The site to be covered on bacterial thymidylate kinase mixes charge with grease. Glutamates and arginines sit among aromatic and aliphatic side chains, so a binder has to bury nonpolar surface without stranding charged groups away from water.

Target sequence: MPGFFVTFEGVEGCGKTTQAELLKAELERDGYRVVSTREPGGTEVGERIRQILLDYHVRGMEPLTELFLYLAARAQNVQELIRPALREGAIVIADRFADASLAYQGAGRQIGLSRVLDLNRIATFGLVPDYTILLDVPVEAGMERKSAGHEGASEHDRIEREELDFHSRVREGYLTLARQFSDRIEVFDGTLDREELAKNISERLKRMLKDRGFGP

The starting design is a helical minibinder of 91 residues: RRRRRVTAEDAQALIDNMNGLIRILDRYAARYGVDNSETREVLEEAVEEAEEVKEAIENGDDDQADAYQAVVEKAQEQAQEIRLIFRRIHF

Modelled complex:
């Protein structure tokens, strides 16, 4: 009996984790069995891989190495946690999944979408989410003009510019994926009030579950 | 050759830059839960050093180029640490 696999995607600060928690709580109140996971992480192996990825004292990590570590954690999470929970008929909520590597490593780190798509297919054993909730927030663009002509722009200004450029590539990567996979990726306005956004998300998901005859 | 004198305005700009770096670290800690206290402490000390440079210049001690440059280098080093943190927390 297949479960239902839903993922949350978006740039940092879009409210993704909060919305995933709110959705889980709402579904559990309605009697669904819900299993949540996170990436990188989710399993003992994945959590150890997460420690390498998050250790900013690790110097010189190449973008491809970074990608392989994300993929390794993903492969473990799929086989150890996600697939077994789906086989038991649970709703699985993942806070990021394969689309994040397309947006962050493919677009953000400029590894290329095609290469990351191929590697994701291998790492996920072909598993694709039934539904993906993409929380879209604008990238702040207004600050770059104040510093652009100033000789010797501060490191603070340069770091904020680098953040802006990276997040702009990631956001455009996500929006490209949403257009390409519009049958499973739905874009939500991440700037909405937290409770209004949660209501919109839960209403859409519950309608989809009903249309599939998926019940508590 | 002749070195450009450091002004109080130069020192203040360095202070402003480092306080901006601290705000970035605080944003990272608040949003992503990262422990960046080591980097933050170095920047706090560097702000104090730059304040001392500024005060010395305002009191007429214009021979602050080496002290100023030492703080600039410290700020640059911590900016690189911030970039490393950023690369790790975007998941």
């Amino acid at each position: 009996m297949p479960g239902f696999f839903v993922t949350f995607e978006g740039v940092e600060g879009c409210g993704k984790t909060t919305q995933a928690e709110l959705l889980k709580a709402e579904l559990e109140r309605d009697g669904y069995r819900v299993v949540s996971t996170r990436e990188p992480g989710g399993t003992e192996v994945g959590e150890r891989i997460r420690q390498i990825l998050l250790d900013y004292h690790v110097r010189g990590m190449e973008p491809l190495t970074e990608l392989f570590l994300y993929l390794a954690a993903r492969a473990q999470n799929v086989q150890e946690l996600i697939r077994p929970a789906l086989r038991e008929g649970a709703i699985v909520i993942a806070d990021r999944f394969a689309d994040a590597s397309l947006a962050y490593q493919g677009a953000g780190r400029q590894i290329g979408l095609s290469r990351v798509l191929d590697l994701n297919r291998i790492a996920t054993f072909g598993l694709v989410p039934d539904y993906t909730i993409l929380l879209d927030v604008p990238v702040e663009a207004g600050m770059e003009r104040k510093s652009a002509g100033h000789e010797g722009a501060s490191e603070h200004d340069r770091i904020e510019r680098e953040e802006l450029d990276f997040h702009s590539r990631v956001r455009e990567g996500y929006l490209t994926l949403a257009r390409q996979f519009s049958d499973r990726i739905e874009v939500f306005d991440g700037t909405l009030d937290r409770e209004e956004l949660a209501k919109n998300i839960s209403e859409r998901l519950k309608r989809m579950l009903k249309d599939r005859g998926f019940g508590p | 050759r002749r070195r450009r004198r450091v002004t109080a305005e130069d020192a203040q700009a360095l202070i402003d830059n480092m306080n901006g770096l601290i705000r970035i670290l605080d944003r990272y800690a608040a949003r992503y839960g990262v422990d960046n206290s080591e980097t933050r402490e170095v920047l706090e000390e560097a702000v104090e050093e730059a304040e001392e440079v500024k005060e010395a210049i305002e009191n007429g001690d214009d021979d602050q180029a080496d002290a100023y440059q030492a703080v600039v280098e410290k700020a640059q080093e911590q900016a690189q640490e911030i970039r490393l943190i950023f690369r790790r927390i975007h998941f």

Each candidate adds mutations to the working design, the best binder so far, and is compared with it. All structures and binding effects here are computed, and would need experiments to confirm them.

## Candidate 1: L21->F/R27->L

In the binder's first helix, L21 rests against the target's H156, and R27 forms a salt bridge with its E163. With both mutations installed, the binder is predicted to be weaker. F21 spreads onto the target's E155 and I159, but L27 holds no lasting contact. The lost charge pair may outweigh the added surface, though the ring could also be a poor fit.

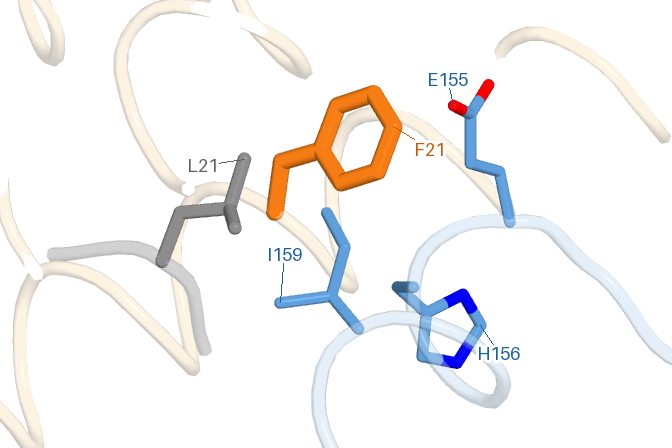
L21->F beside the target's E155, H156 and I159, with the old side chain gray, the new one orange and target residues blue. These views use one predicted model apiece and draw its polar contacts as dashes; the discussion ignores those that don't recur across predictions.

## Candidate 2: N17->D/T39->Q

N17, in the first helix, touches the target's S154 and hydrogen-bonds to the backbone of E155 and H156. T39, in the second, grazes the target's Y56. This variant outperforms the working design in predicted binding, and both mutations carry forward.

D17 keeps those bonds and also leans on E155, while Q39 remains peripheral. A carboxylate is a good partner for backbone NH groups at the start of a helix, which may explain the gain, although neither mutation is tried alone.

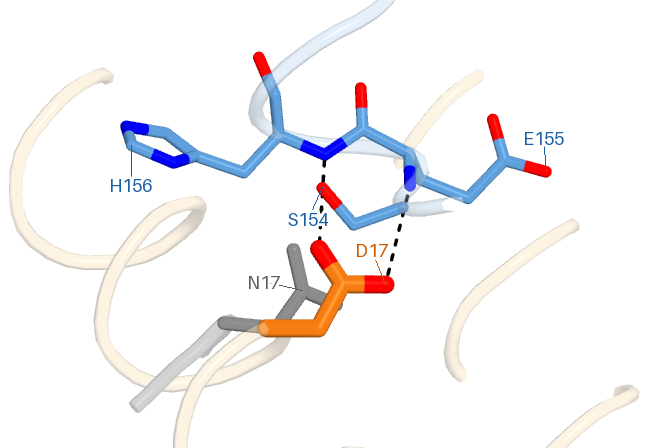
N17->D with the target's S154, E155 and H156.

## Candidate 3: E41->A/L84->I

E41, in the second helix, has no regular partner on the target, while L84, in the third, lies against the target's R59. For this pair, predicted binding holds about steady, and the working design stays. A41 remains out of contact, and I84 keeps R59 while also reaching Y56. Either branched side chain seems adequate here.

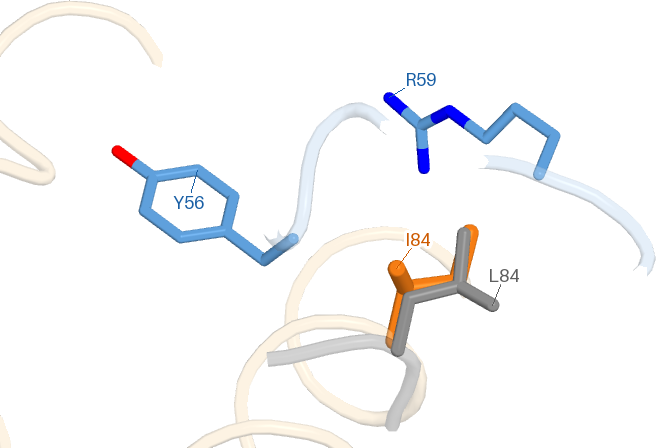
L84->I next to the target's Y56 and R59.

## Candidate 4: D35->Y/R87->I

The backbone of D35, in a binder loop, hydrogen-bonds to the target's Y56. R87, in the third helix, pairs with the target's E66 and bonds through its backbone to R109, despite their like charges. The model finds these mutations detrimental to binding.

Y35 only brushes Y56, and I87 retains just the backbone bond. Any relief from repulsion apparently fails to repay the lost polar contacts.

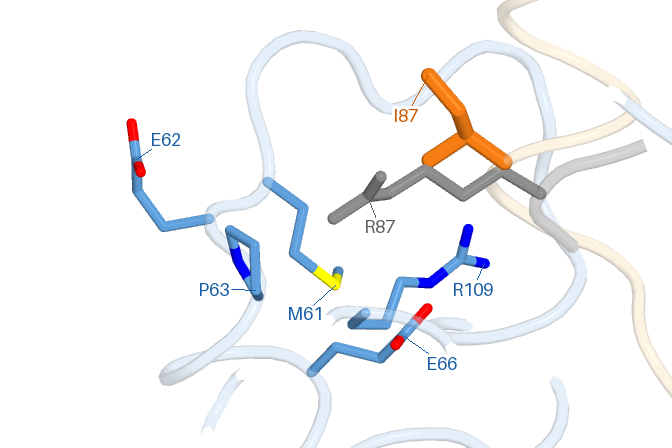
R87->I near the target's P63, E66 and R109.

## Candidate 5: G20->S/F86->K

G20, in the first helix, skims the target's H156. F86, in the third, nestles against its E163, F166 and H167. Were the binder to take on both mutations, the expected result would be a loss of binding.

S20 meets H156 and K86 pairs with the target's E162, but the contacts with F166 and H167 vanish. The binder's R27 and Y28 also lose their polar links to E163. A new salt bridge is probably a poor trade for aromatic packing.

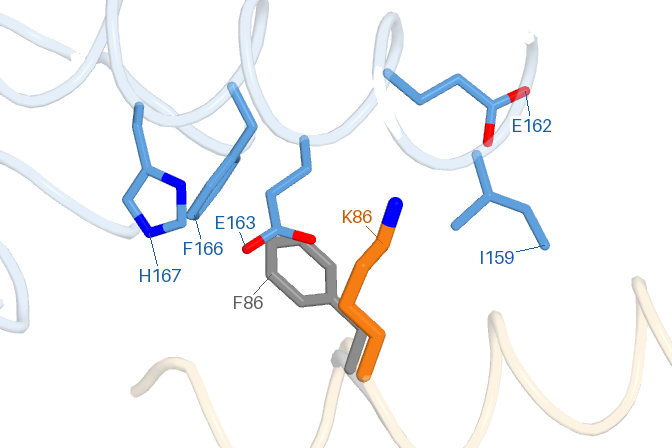
F86->K among the target's E162, E163, F166 and H167.

## Candidate 6: I24->L/R83->Y

I24, in the first helix, sits against the target's H156, I159 and E160. R83, in the third, bridges to its E155 and E162 and lies along I159. With these mutations in place, the binder is predicted to be inferior. L24 preserves its contacts, whereas Y83 hardly reaches I159 or E162, so the missing salt bridges are the likelier cause.

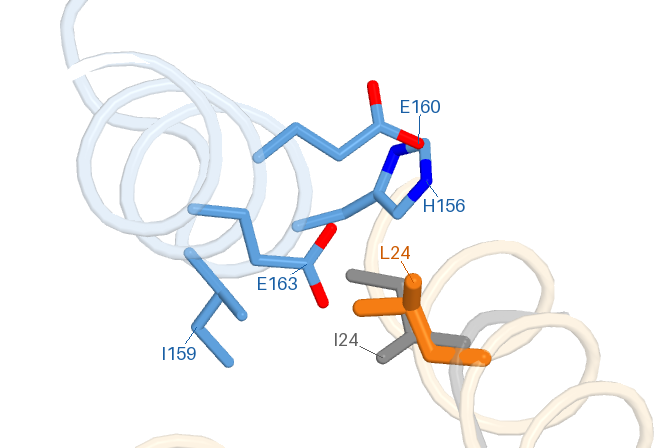
I24->L facing the target's H156, I159 and E160.

## Candidate 7: L21->M/Y32->H

Both positions are in the first helix, where L21 now touches the target's E155 and H156, and Y32 rests on its E12. The variant's computed binding surpasses that of the working design, so both mutations are kept.

M21 extends to the target's I159, and H32 adds a hydrogen bond to E12. The binder's tail also shifts, with F91 gaining the target's E39 and R96 but leaving L54. Flexible packing and the new bond may both help. Phenylalanine at 21 reached I159 too, so that contact alone guarantees nothing.

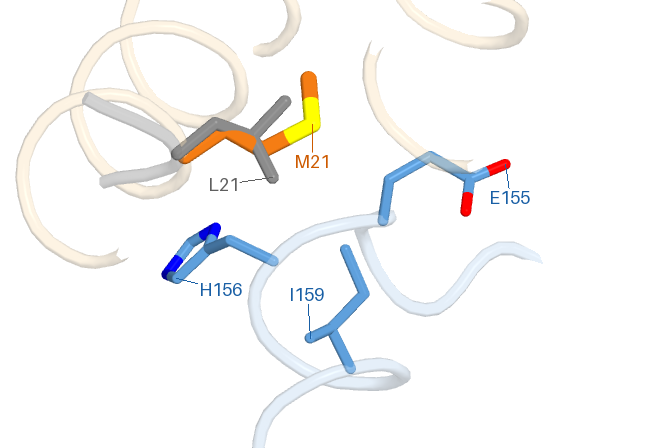
L21->M against the target's E155, H156 and I159.

## Candidate 8: D62->Y/Q80->E

Neither D62, in a binder loop, nor Q80, in the third helix, consistently touches the target. For this pair, predicted binding is lower. The replacements make no lasting contact either, yet the binder's F91 slips off the target's E39, A100 and Y104. The effect seems indirect, and the contacts do not reveal its origin.

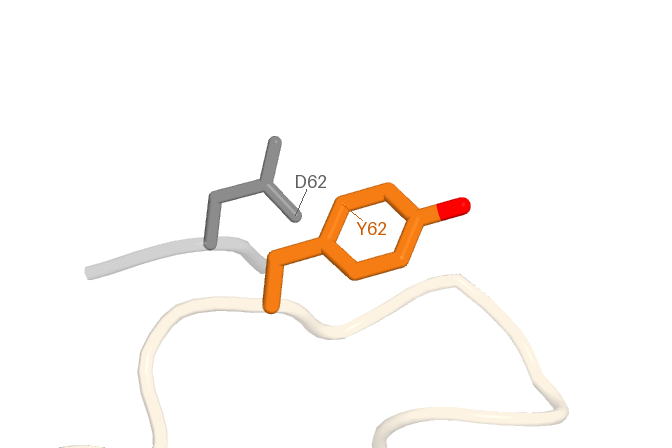
D62->Y, with no target residue close enough to be drawn.

## Candidate 9: R27->I/F86->N

R27 now bridges to the target's E160 and E163, while F86 lies against E163, F166 and H167. These mutations are predicted to be severely detrimental to binding. I27 loses touch with the target, and N86 exchanges the ring's contacts for a hydrogen bond to the target's Y56. Giving up charge pairing and aromatic packing together probably accounts for the large drop.

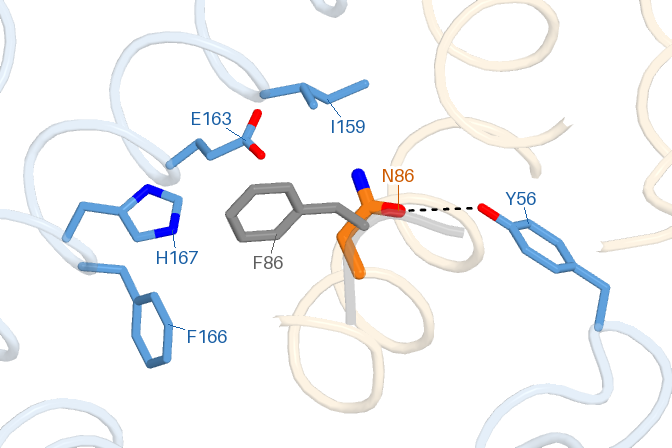
F86->N with the target's Y56, E163, F166 and H167.

## Candidate 10: F86->R/F91->L

F86 covers the target's patch around F166. F91, the binder's last residue, fills a pocket lined by the target's E39, P40, Y70, R96, A100, S101 and Y104. Were the binder to adopt both mutations, a large loss of binding would be expected.

R86 bonds to the target's E162 and I159 backbone but abandons F166 and H167. L91 keeps P40 and Y70, shifts toward L53 and L54, and loses backbone bonds to Q105 and R109. Neither replacement appears to fill the space its ring leaves.

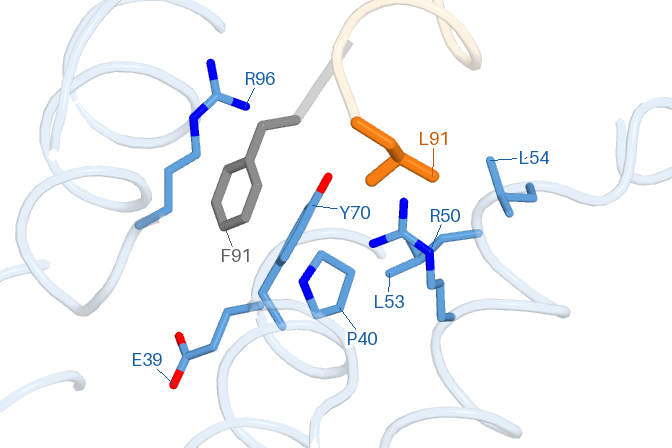
F91->L among the target's P40, L53, L54 and Y70.

## Candidate 11: Q39->L/R88->M

Q39 just grazes the target's Y56. R88, in the third helix, runs along the target's L54, D55 and Y56, bonds to the L53 backbone and pairs with E66. With both mutations installed, the modelled binder is far weaker.

L39 stays marginal, and M88 touches only Y56 and V58. Methionine offers a long nonpolar chain without arginine's charged, hydrogen-bonding tip, which is probably what this spot needs.

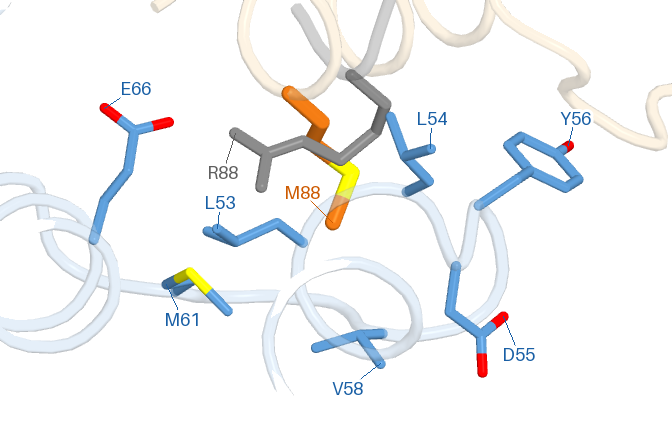
R88->M near the target's L53, Y56, V58 and E66.

## Candidate 12: R83->Q/L84->I

R83 pairs with the target's E155 and E162, and L84 leans on its R59. This variant underperforms the working design in predicted binding. Q83 manages only a hydrogen bond to E162, while I84 keeps R59. Since I84 seemed tolerated in candidate 3, suspicion falls on the loss of charge at 83, as it did with tyrosine.

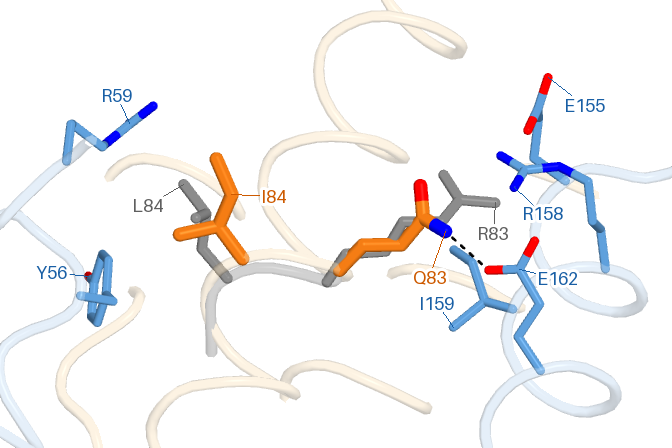
R83->Q/L84->I with the target's R59, E155, I159 and E162.

## Candidate 13: Q39->D/F86->R

Q39 sits at the fringe of the target's Y56, and F86 contacts its E163, F166 and H167. For these mutations, computed binding is lower. D39 drifts out of contact, and R86 again trades F166 and H167 for E162. The drop is smaller than in candidate 10, hinting that F91->L added a cost there.

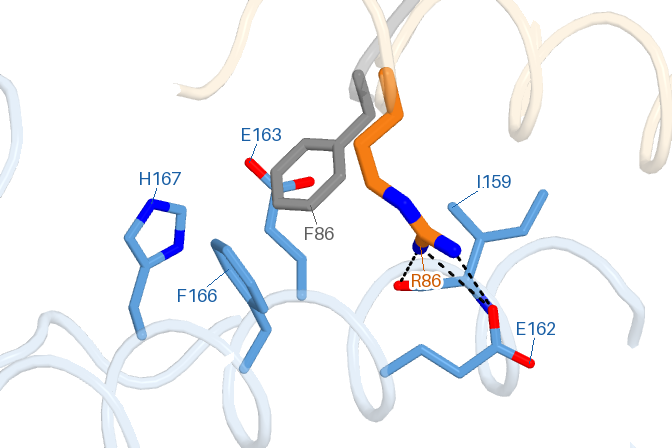
F86->R beside the target's I159, E162, F166 and H167.

## Candidate 14: D17->H/F91->K

D17 hydrogen-bonds to the target's H156 and the nearby backbone, while F91 occupies the pocket around its Y70 and Y104. The predicted effect on binding is strongly detrimental. H17 engages only the target's S154, and K91 only Y70. Histidine likely suits the backbone NH groups less well than aspartate, and lysine is a poor match for a partly aromatic pocket bordered by arginines.

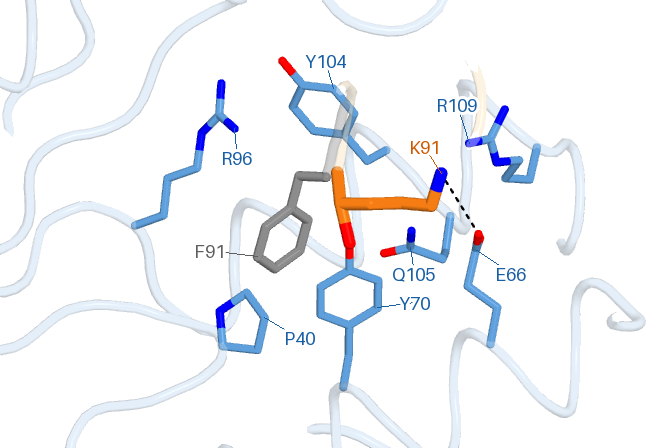
F91->K with the target's Y70, R96, Y104 and R109.

## Candidate 15: D35->Q/R87->L

D35 and R87 make backbone hydrogen bonds to the target's Y56 and R109, respectively. Were the binder to take on these mutations, predicted binding would fall sharply.

Q35 loses its bond and L87 keeps its own, while the binder's neighboring R88 lets go of the target's E66. As in candidate 4, both positions change together, so the blame cannot be divided.

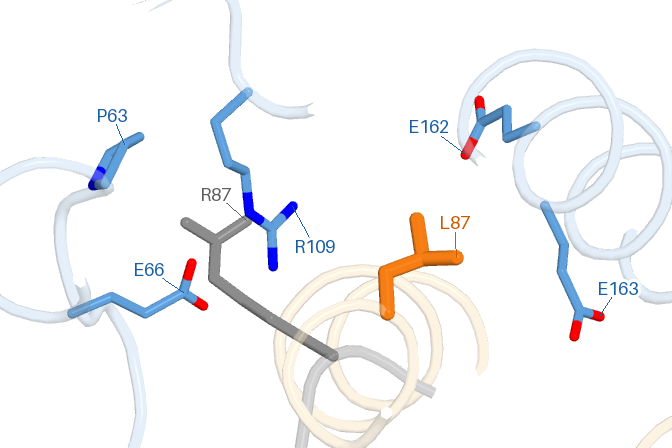
R87->L near the target's P63, E66 and R109.

## What the target wants

The best design overall is candidate 7, carrying N17->D/L21->M/Y32->H/T39->Q: RRRRRVTAEDAQALIDDMNGMIRILDRYAARHGVDNSEQREVLEEAVEEAEEVKEAIENGDDDQADAYQAVVEKAQEQAQEIRLIFRRIHF

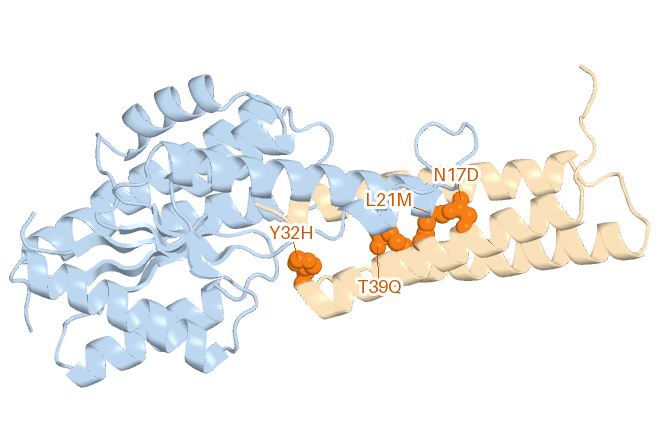
The whole final complex, with the target pale blue, the binder pale orange and side chains that differ from the start as orange spheres.

The predictions favor phenylalanine at binder positions 86 and 91, one against the target's F166 and H167, the other in its Y70 and Y104 pocket. They favor arginine at 27, 83 and 88, facing the target's glutamates, and keeping D35 and R87 together. Along the first helix, they favor aspartate at 17 for backbone bonds, flexible methionine at 21 and histidine at 32 to bond with the target's E12. Position 84 seems to accept leucine or isoleucine.

Because mutations came in pairs, these individual preferences are inferences. The predictions argue against neutralizing the interface arginines, swapping the two phenylalanines for smaller or charged side chains, or assuming that a residue outside the interface is free to change.